Shaping a minibinder against N-formylglutamate amidohydrolase

The target is N-formylglutamate amidohydrolase, a bacterial enzyme of histidine breakdown.

Target sequence: MTEQIWRLDRGIGPLVATAVHDGHTVRNELAGYLALTDAERLREEDPFTGNWTQVAATRVVGIRSRFEVDLNRPRDKAVYQTPEDAWGLLVWKGRVPGELFQVSLAEYDAFYDAMHELFSDLVRQHGHFVVFDLHTYNHRRQGPNGPEADSKGNPQVNIGTGSLNREKWGPVIDAFIDALRAFDFPGGKLDVRENVKFQGGNWPRWIHEKYPESGVAIAIEFKKFFMDEWTGEPEQEFLEAIEDALRSTVPAVLDALKRI

Starting binder, 87 residues: MDYATVREYLNRLADWLYDEGKLSEEEREAFREANEAYLAGGDVNKKSLSRSHRRFAQEQGIDPMKFAFDFLKGARAVGLSRLKPFR

Modelled complex:
Amino acid sequence: MTEQIWRLDRGIGPLVATAVHDGHTVRNELAGYLALTDAERLREEDPFTGNWTQVAATRVVGIRSRFEVDLNRPRDKAVYQTPEDAWGLLVWKGRVPGELFQVSLAEYDAFYDAMHELFSDLVRQHGHFVVFDLHTYNHRRQGPNGPEADSKGNPQVNIGTGSLNREKWGPVIDAFIDALRAFDFPGGKLDVRENVKFQGGNWPRWIHEKYPESGVAIAIEFKKFFMDEWTGEPEQEFLEAIEDALRSTVPAVLDALKRI
Amino acid sequence: MDYATVREYLNRLADWLYDEGKLSEEEREAFREANEAYLAGGDVNKKSLSRSHRRFAQEQGIDPMKFAFDFLKGARAVGLSRLKPFR
């Protein structure tokens, strides 16, 4: 009945990379109720973030669409039922039977249980752990030929730290930001700013609530400057450069983590 | 190195950028001139090309990151990215 909606690849060390919005598929029982087109769904998901988890030995990738169940929302907000729940989007045709959403919540609960097991293991093995919580966000919502959102409020990379104790974890956060800013990206240095557009969702908040002394999650939001958010087509060298930029942060982040 | 071949492919890139609406006609001519100056300098490789094109974007008032996106797409489309100095 309840299917596993994530993939876990366990490796060595205290770094985890997670991509909980990479998935696009919706389970068969719900798919017939979708009002969103394939393209509309993809535009609200974070494709390619799953590939970027390769920078860490331990990787967690969500394999179902956020519209089946959103792992980055509190449980009581994890299923989008009405347009008001989904920033105006009509997700479903007509009324979806409530038992189908109860299956989605069971999938959600299984995910969080599995992540509790993973992080408990990491605390036992390493004392501290760090999570790269990988996301992307849209900046051309007015249409395929519409303008980009203003750069002042829309950094190329938004670092969300709203749910972590920055007094404790600041050295890890600063190491990450400094290394990412230093990376020689195509066309220039990345515009990396903290808490400008996003402060992080439920996934990092849950980690900080459950592991306040042992774990830190960095909510990393790449503006879709590397792809066309309307066609879904990426620029391949930019995709590779983002992965390389993330990988370049790892030595400094792990060094800072050791000093906590 | 065979700069005549590189020049031909850079000219194809300039035309591609114009045809795709990424450069105006005046900007295309400025891009061709910048590429000639670049080739005359004799230091032809992937990093120096990227640096030259970033400088061009800055001089024209074009967002350098957005221009980098467009020229990389165009370089792949016209075959420039496959030439030895840029491989």

The site combines two target loops, around F185 and F226, with a helix bearing E237 and F238. From the binder's helix 4, M65, A68, F69 and L72 all meet target F238, while R76 forms a salt bridge with target E235. From helix 3, K46 pairs with target E237 and R54 rests on target G187.

Every structure and change in binding here is computed, not measured. Each trial makes one replacement in the parent, the best design up to that point.

If the binder is given L72->I, it will likely bind the target worse. L72, on helix 4, lies against target E235, E237 and F238, whereas the variant has no reliable docking. Isoleucine branches closer to the backbone and may fit less easily in this parent, which is kept.

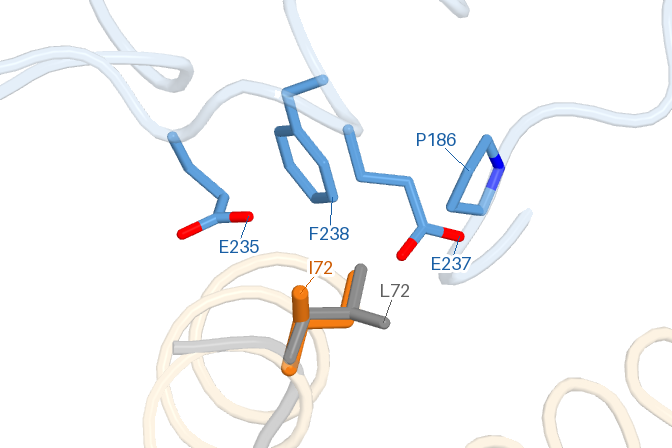
L72->I near target P186, E235, E237 and F238, with the old side chain gray, the new one orange and target residues blue. These views use one predicted model apiece and draw its polar contacts as dashes; the discussion ignores those that don't recur across predictions.

The F69->W variant is assessed next, and its predicted binding is on par with the parent's. The larger ring on helix 4 keeps phenylalanine's contacts with target F226, E235 and F238 and adds M227. There seems to be room but no reward for it, so F69 stays.

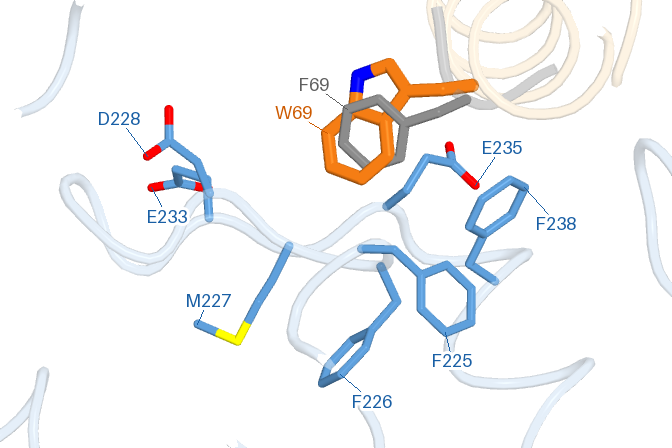
F69->W near target F226, M227, E235 and F238.

Introduced into the binder, R76->Y compromises the predicted affinity. Arginine pairs with target E235, but the tyrosine variant cannot be placed with confidence. A neutral ring cannot form that salt bridge, which may explain the loss. R76 is retained.

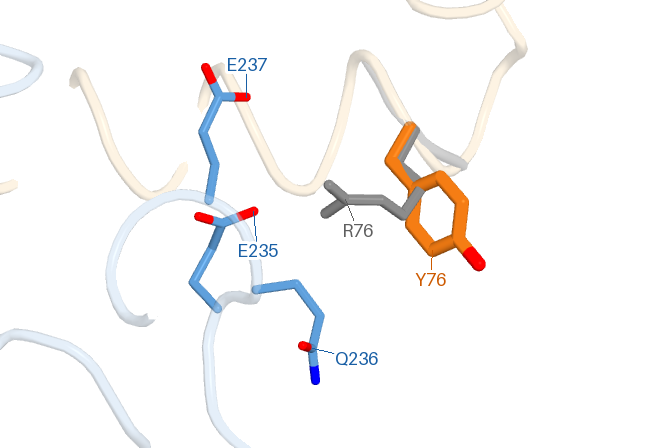
R76->Y, laid onto the parent's pose, near target E235, Q236 and E237.

With S50->Y in place, modelled binding is far stronger than for the parent. The serine on helix 3 has no lasting contact, while tyrosine lies against target P186 and hydrogen-bonds to E237. Its ring suits proline's nonpolar surface and its hydroxyl suits a carboxylate, so it plausibly ties the loop and helix of the site together.

Elsewhere, binder R54 gains a hydrogen bond to the backbone of target P186, binder M65 reaches target Q156, and binder R76 meets target Q236. This variant becomes the parent.

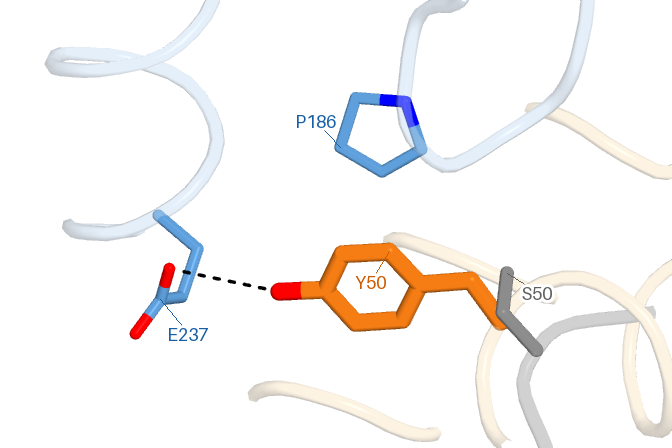
S50->Y with target P186 and E237.

Given R76->L, the binder will likely bind far worse. Arginine now touches target Q236 as well as pairing with E235, and leucine leaves the docking uncertain. Like tyrosine, it removes the positive charge, which suggests that this acidic edge needs a charged partner. The replacement is dropped.

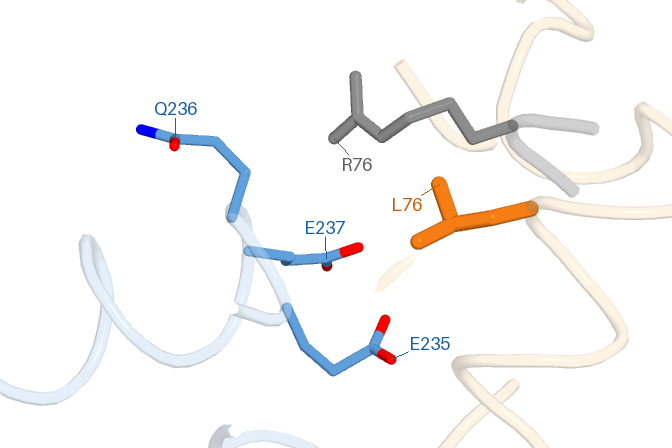
R76->L near target E235, Q236 and E237.

For the S48->T variant, predicted binding matches the parent's. Neither serine nor threonine at this helix 3 position holds a contact with the target, so the extra methyl group presumably has nothing to act on. S48 stays.

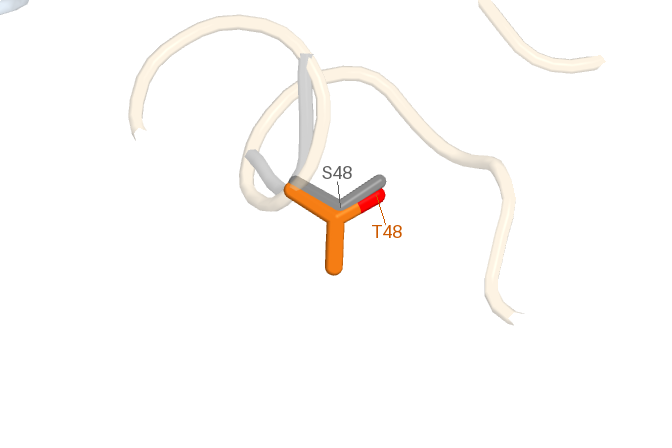
S48->T, with no target residue close enough to be drawn.

Introducing R54->Y severely compromises the computed affinity. In the parent, R54 forms a salt bridge with target D184, hydrogen-bonds to the backbone of F185 and P186, and lies along G187 and G188. The variant finds no dependable binding position, probably because tyrosine offers neither the charge nor arginine's spread of hydrogen-bond donors. The parent stands.

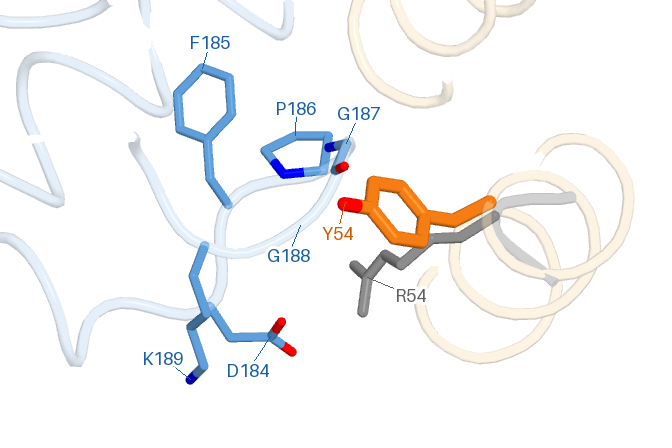
R54->Y, laid onto the parent's pose, near the target loop from D184 to K189.

With R54->H in place, predicted binding is weaker than for the parent. Histidine, shorter and mostly uncharged, only grazes target G187 and G188, without arginine's polar bonds. Binder M65 also loses target Q156 and binder R76 loses target Q236, hinting at a wider shift. Arginine is kept.

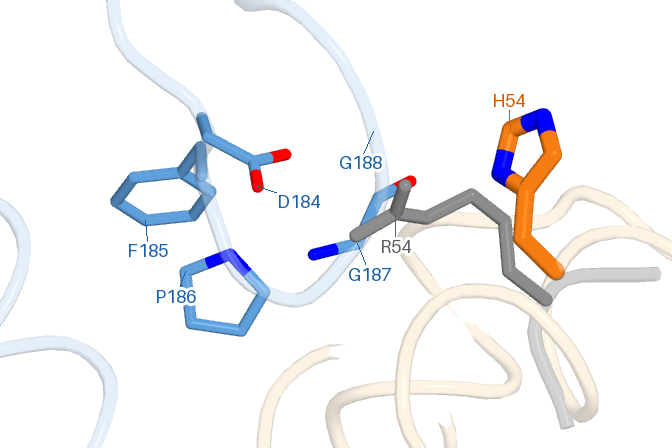
R54->H beside the target loop from D184 to G188.

If the binder receives A68->R, it will likely bind much worse. The alanine on helix 4 rests on target F238, and the arginine variant has no trustworthy docking. A charged group may be costly to bury in this largely nonpolar spot, and the replacement is discarded.

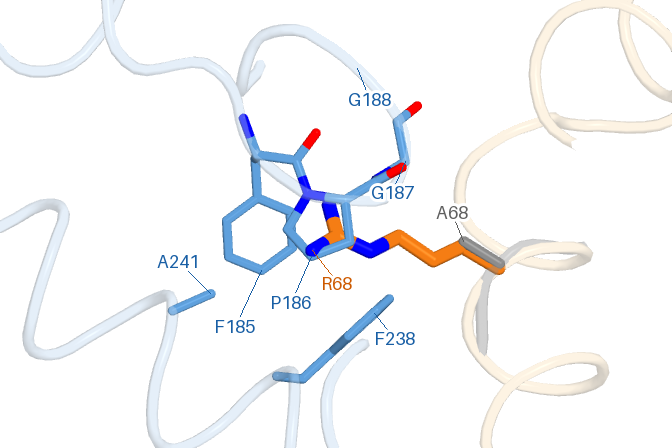
A68->R, laid onto the parent's pose, near target F185, P186, G187 and F238.

Next is the R54->S variant, whose computed binding is far weaker than the parent's. Serine touches target G187 but loses the salt bridge and backbone hydrogen bonds. Ring-shaped and small substitutes both fall short, suggesting that this loop needs arginine's combination of reach, charge and donors. R54 remains.

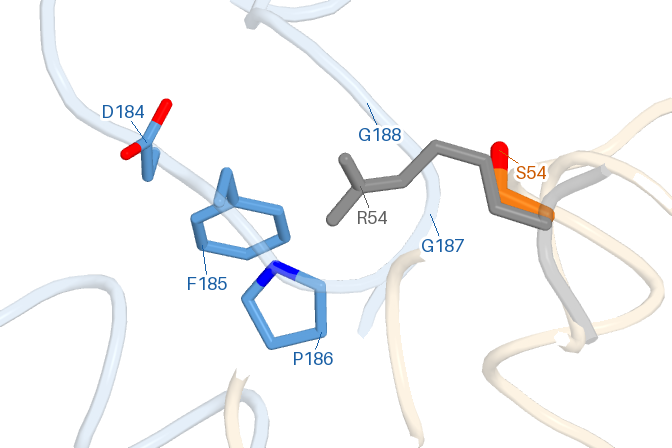
R54->S beside the target loop from D184 to G188.

Introduced into the binder, A68->M improves the predicted affinity. Methionine keeps alanine's contact with target F238 and extends to P186 and G187, although binder R76 loses its contact with target Q236. A flexible, nonpolar chain appears to fill space that alanine leaves empty, so arginine's trouble here is probably more than length alone. The new parent carries both Y50 and M68.

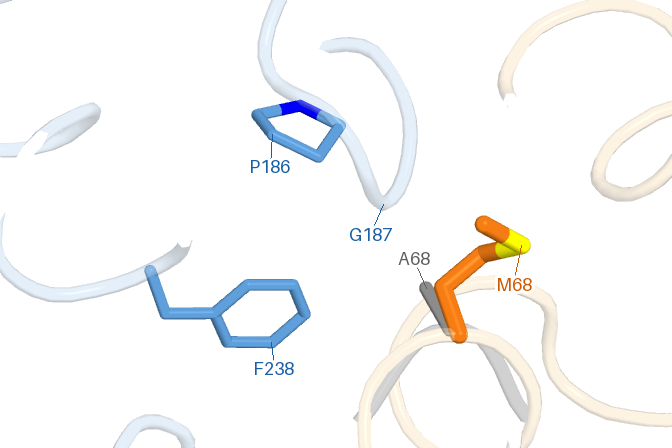
A68->M with target P186, G187 and F238.

With L72->I placed in this parent, modelled binding is about the same. Isoleucine meets target E235, E237 and F238 as leucine does, while binder M68 loses touch with F238. The same replacement weakens predicted binding in the starting design, so its effect depends on context. Y50 and M68 may together steady the interface enough to absorb it. L72 is kept.

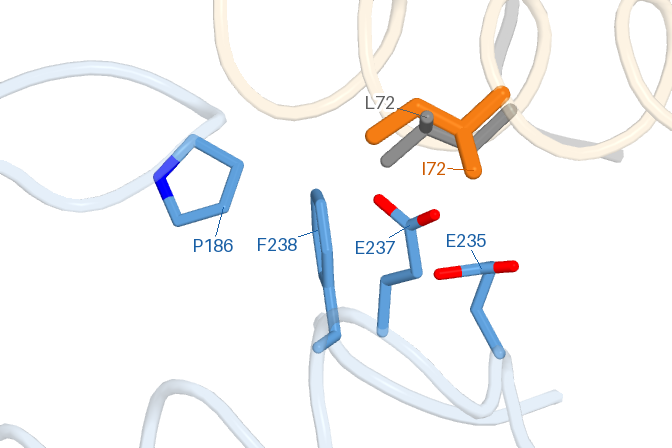
L72->I near target P186, E235, E237 and F238.

If this parent is given F69->W, it will likely bind no differently. F69 already meets target F226, M227, E235 and F238. Tryptophan adds P234, while binder R54 loses its contact with target G187. Again a wider footprint brings no predicted gain, and F69 stays.

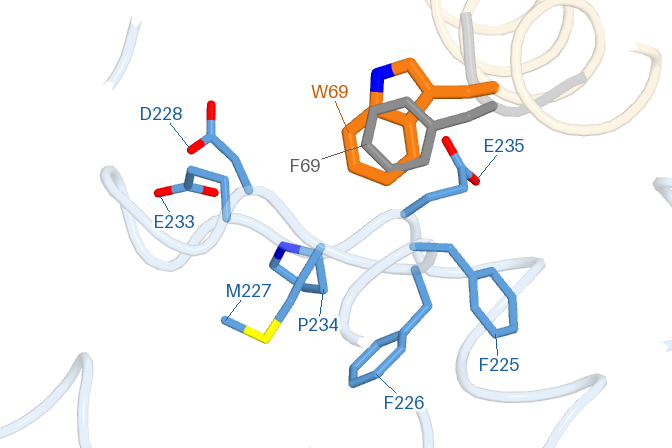
F69->W near target F226, M227, P234 and E235.

The L72->H variant has predicted binding far weaker than the parent's. Leucine's packing against target E235, E237 and F238 gives way to an uncertain docking. A flat, polar ring is probably a poor substitute for an aliphatic chain beside F238, so the parent is unchanged.

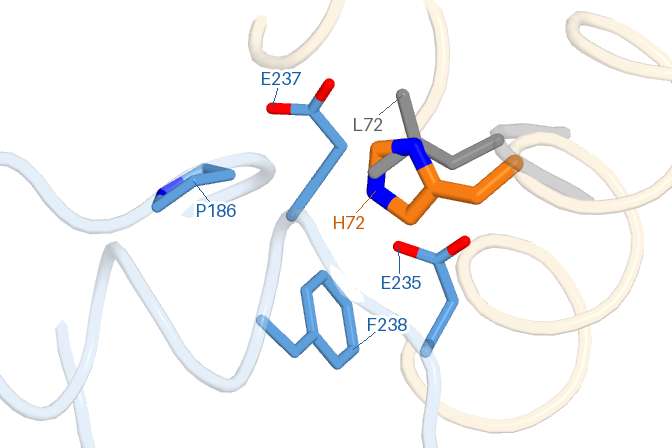
L72->H near target P186, E235, E237 and F238.

Introducing P64->H sharply lowers the expected affinity. The proline on helix 4 only brushes target G187, yet the variant cannot be docked reliably. So light a contact does not explain the loss, though histidine might crowd the loop or alter the binder's backbone. P64 is retained.

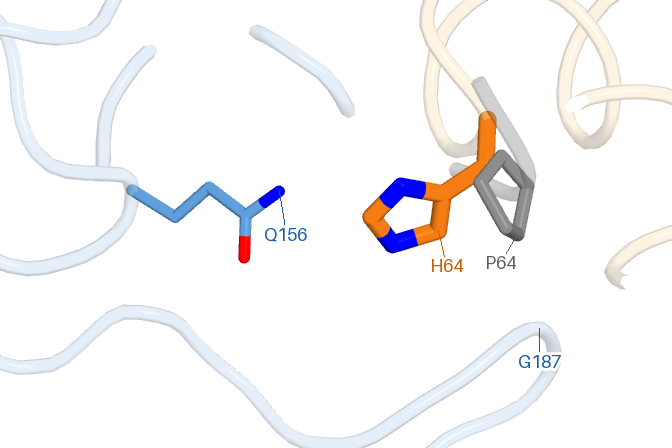
P64->H near target Q156 and G187.

With E59->A in place, computed binding is about the same as for the parent. Neither residue at this helix 3 position keeps contact with the target, so the charge seems to matter little there. The replacement is not carried forward.

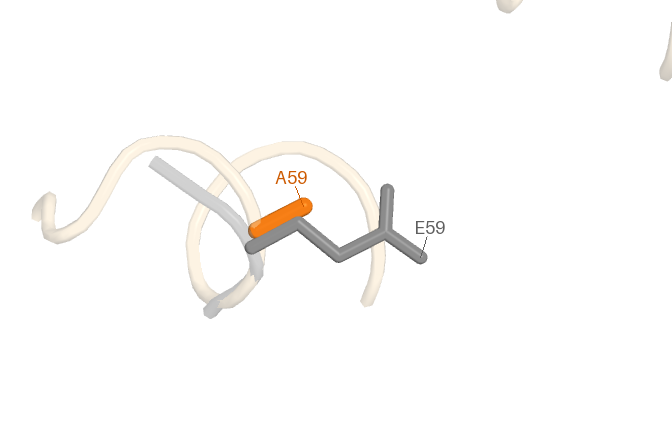
E59->A, with no target residue close enough to be drawn.

The best design overall carries S50->Y and A68->M. It is predicted to bind far better than the starting binder, and its interface is modelled with confidence.

Final sequence: MDYATVREYLNRLADWLYDEGKLSEEEREAFREANEAYLAGGDVNKKSLYRSHRRFAQEQGIDPMKFMFDFLKGARAVGLSRLKPFR

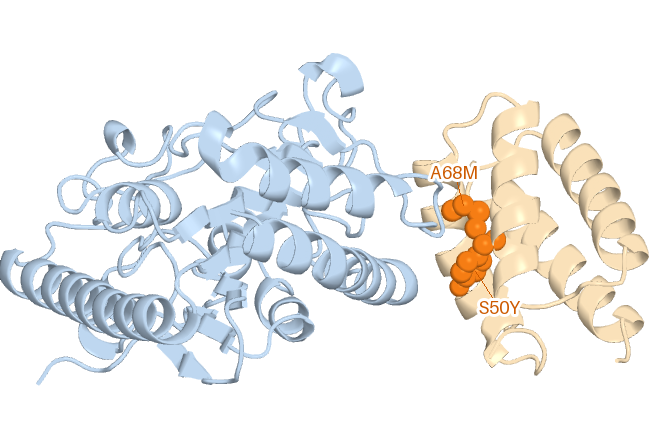
The final complex, with the target pale blue, the binder pale orange and the side chains that differ from the start as orange spheres.

Against this target, the predictions favor a nonpolar center flanked by polar anchors. Target F238 is covered by binder M65, M68, F69 and L72. Position 68 does best with flexible, nonpolar methionine, position 69 accepts phenylalanine or tryptophan, and position 72 suits an aliphatic chain, with leucine the safer choice. M65 and binder K66, which touches target E148, are untested.

Around that center, the predictions favor tyrosine at binder position 50 to span target P186 and E237, arginine at 54 to hold target D184 and the neighboring backbone, and arginine at 76 to pair with target E235. They offer no gain from the replacements tried at 48 and 59, which make no steady contact. They argue against giving up either anchoring arginine, putting arginine at 68 or histidine at 72, and exchanging P64 for histidine.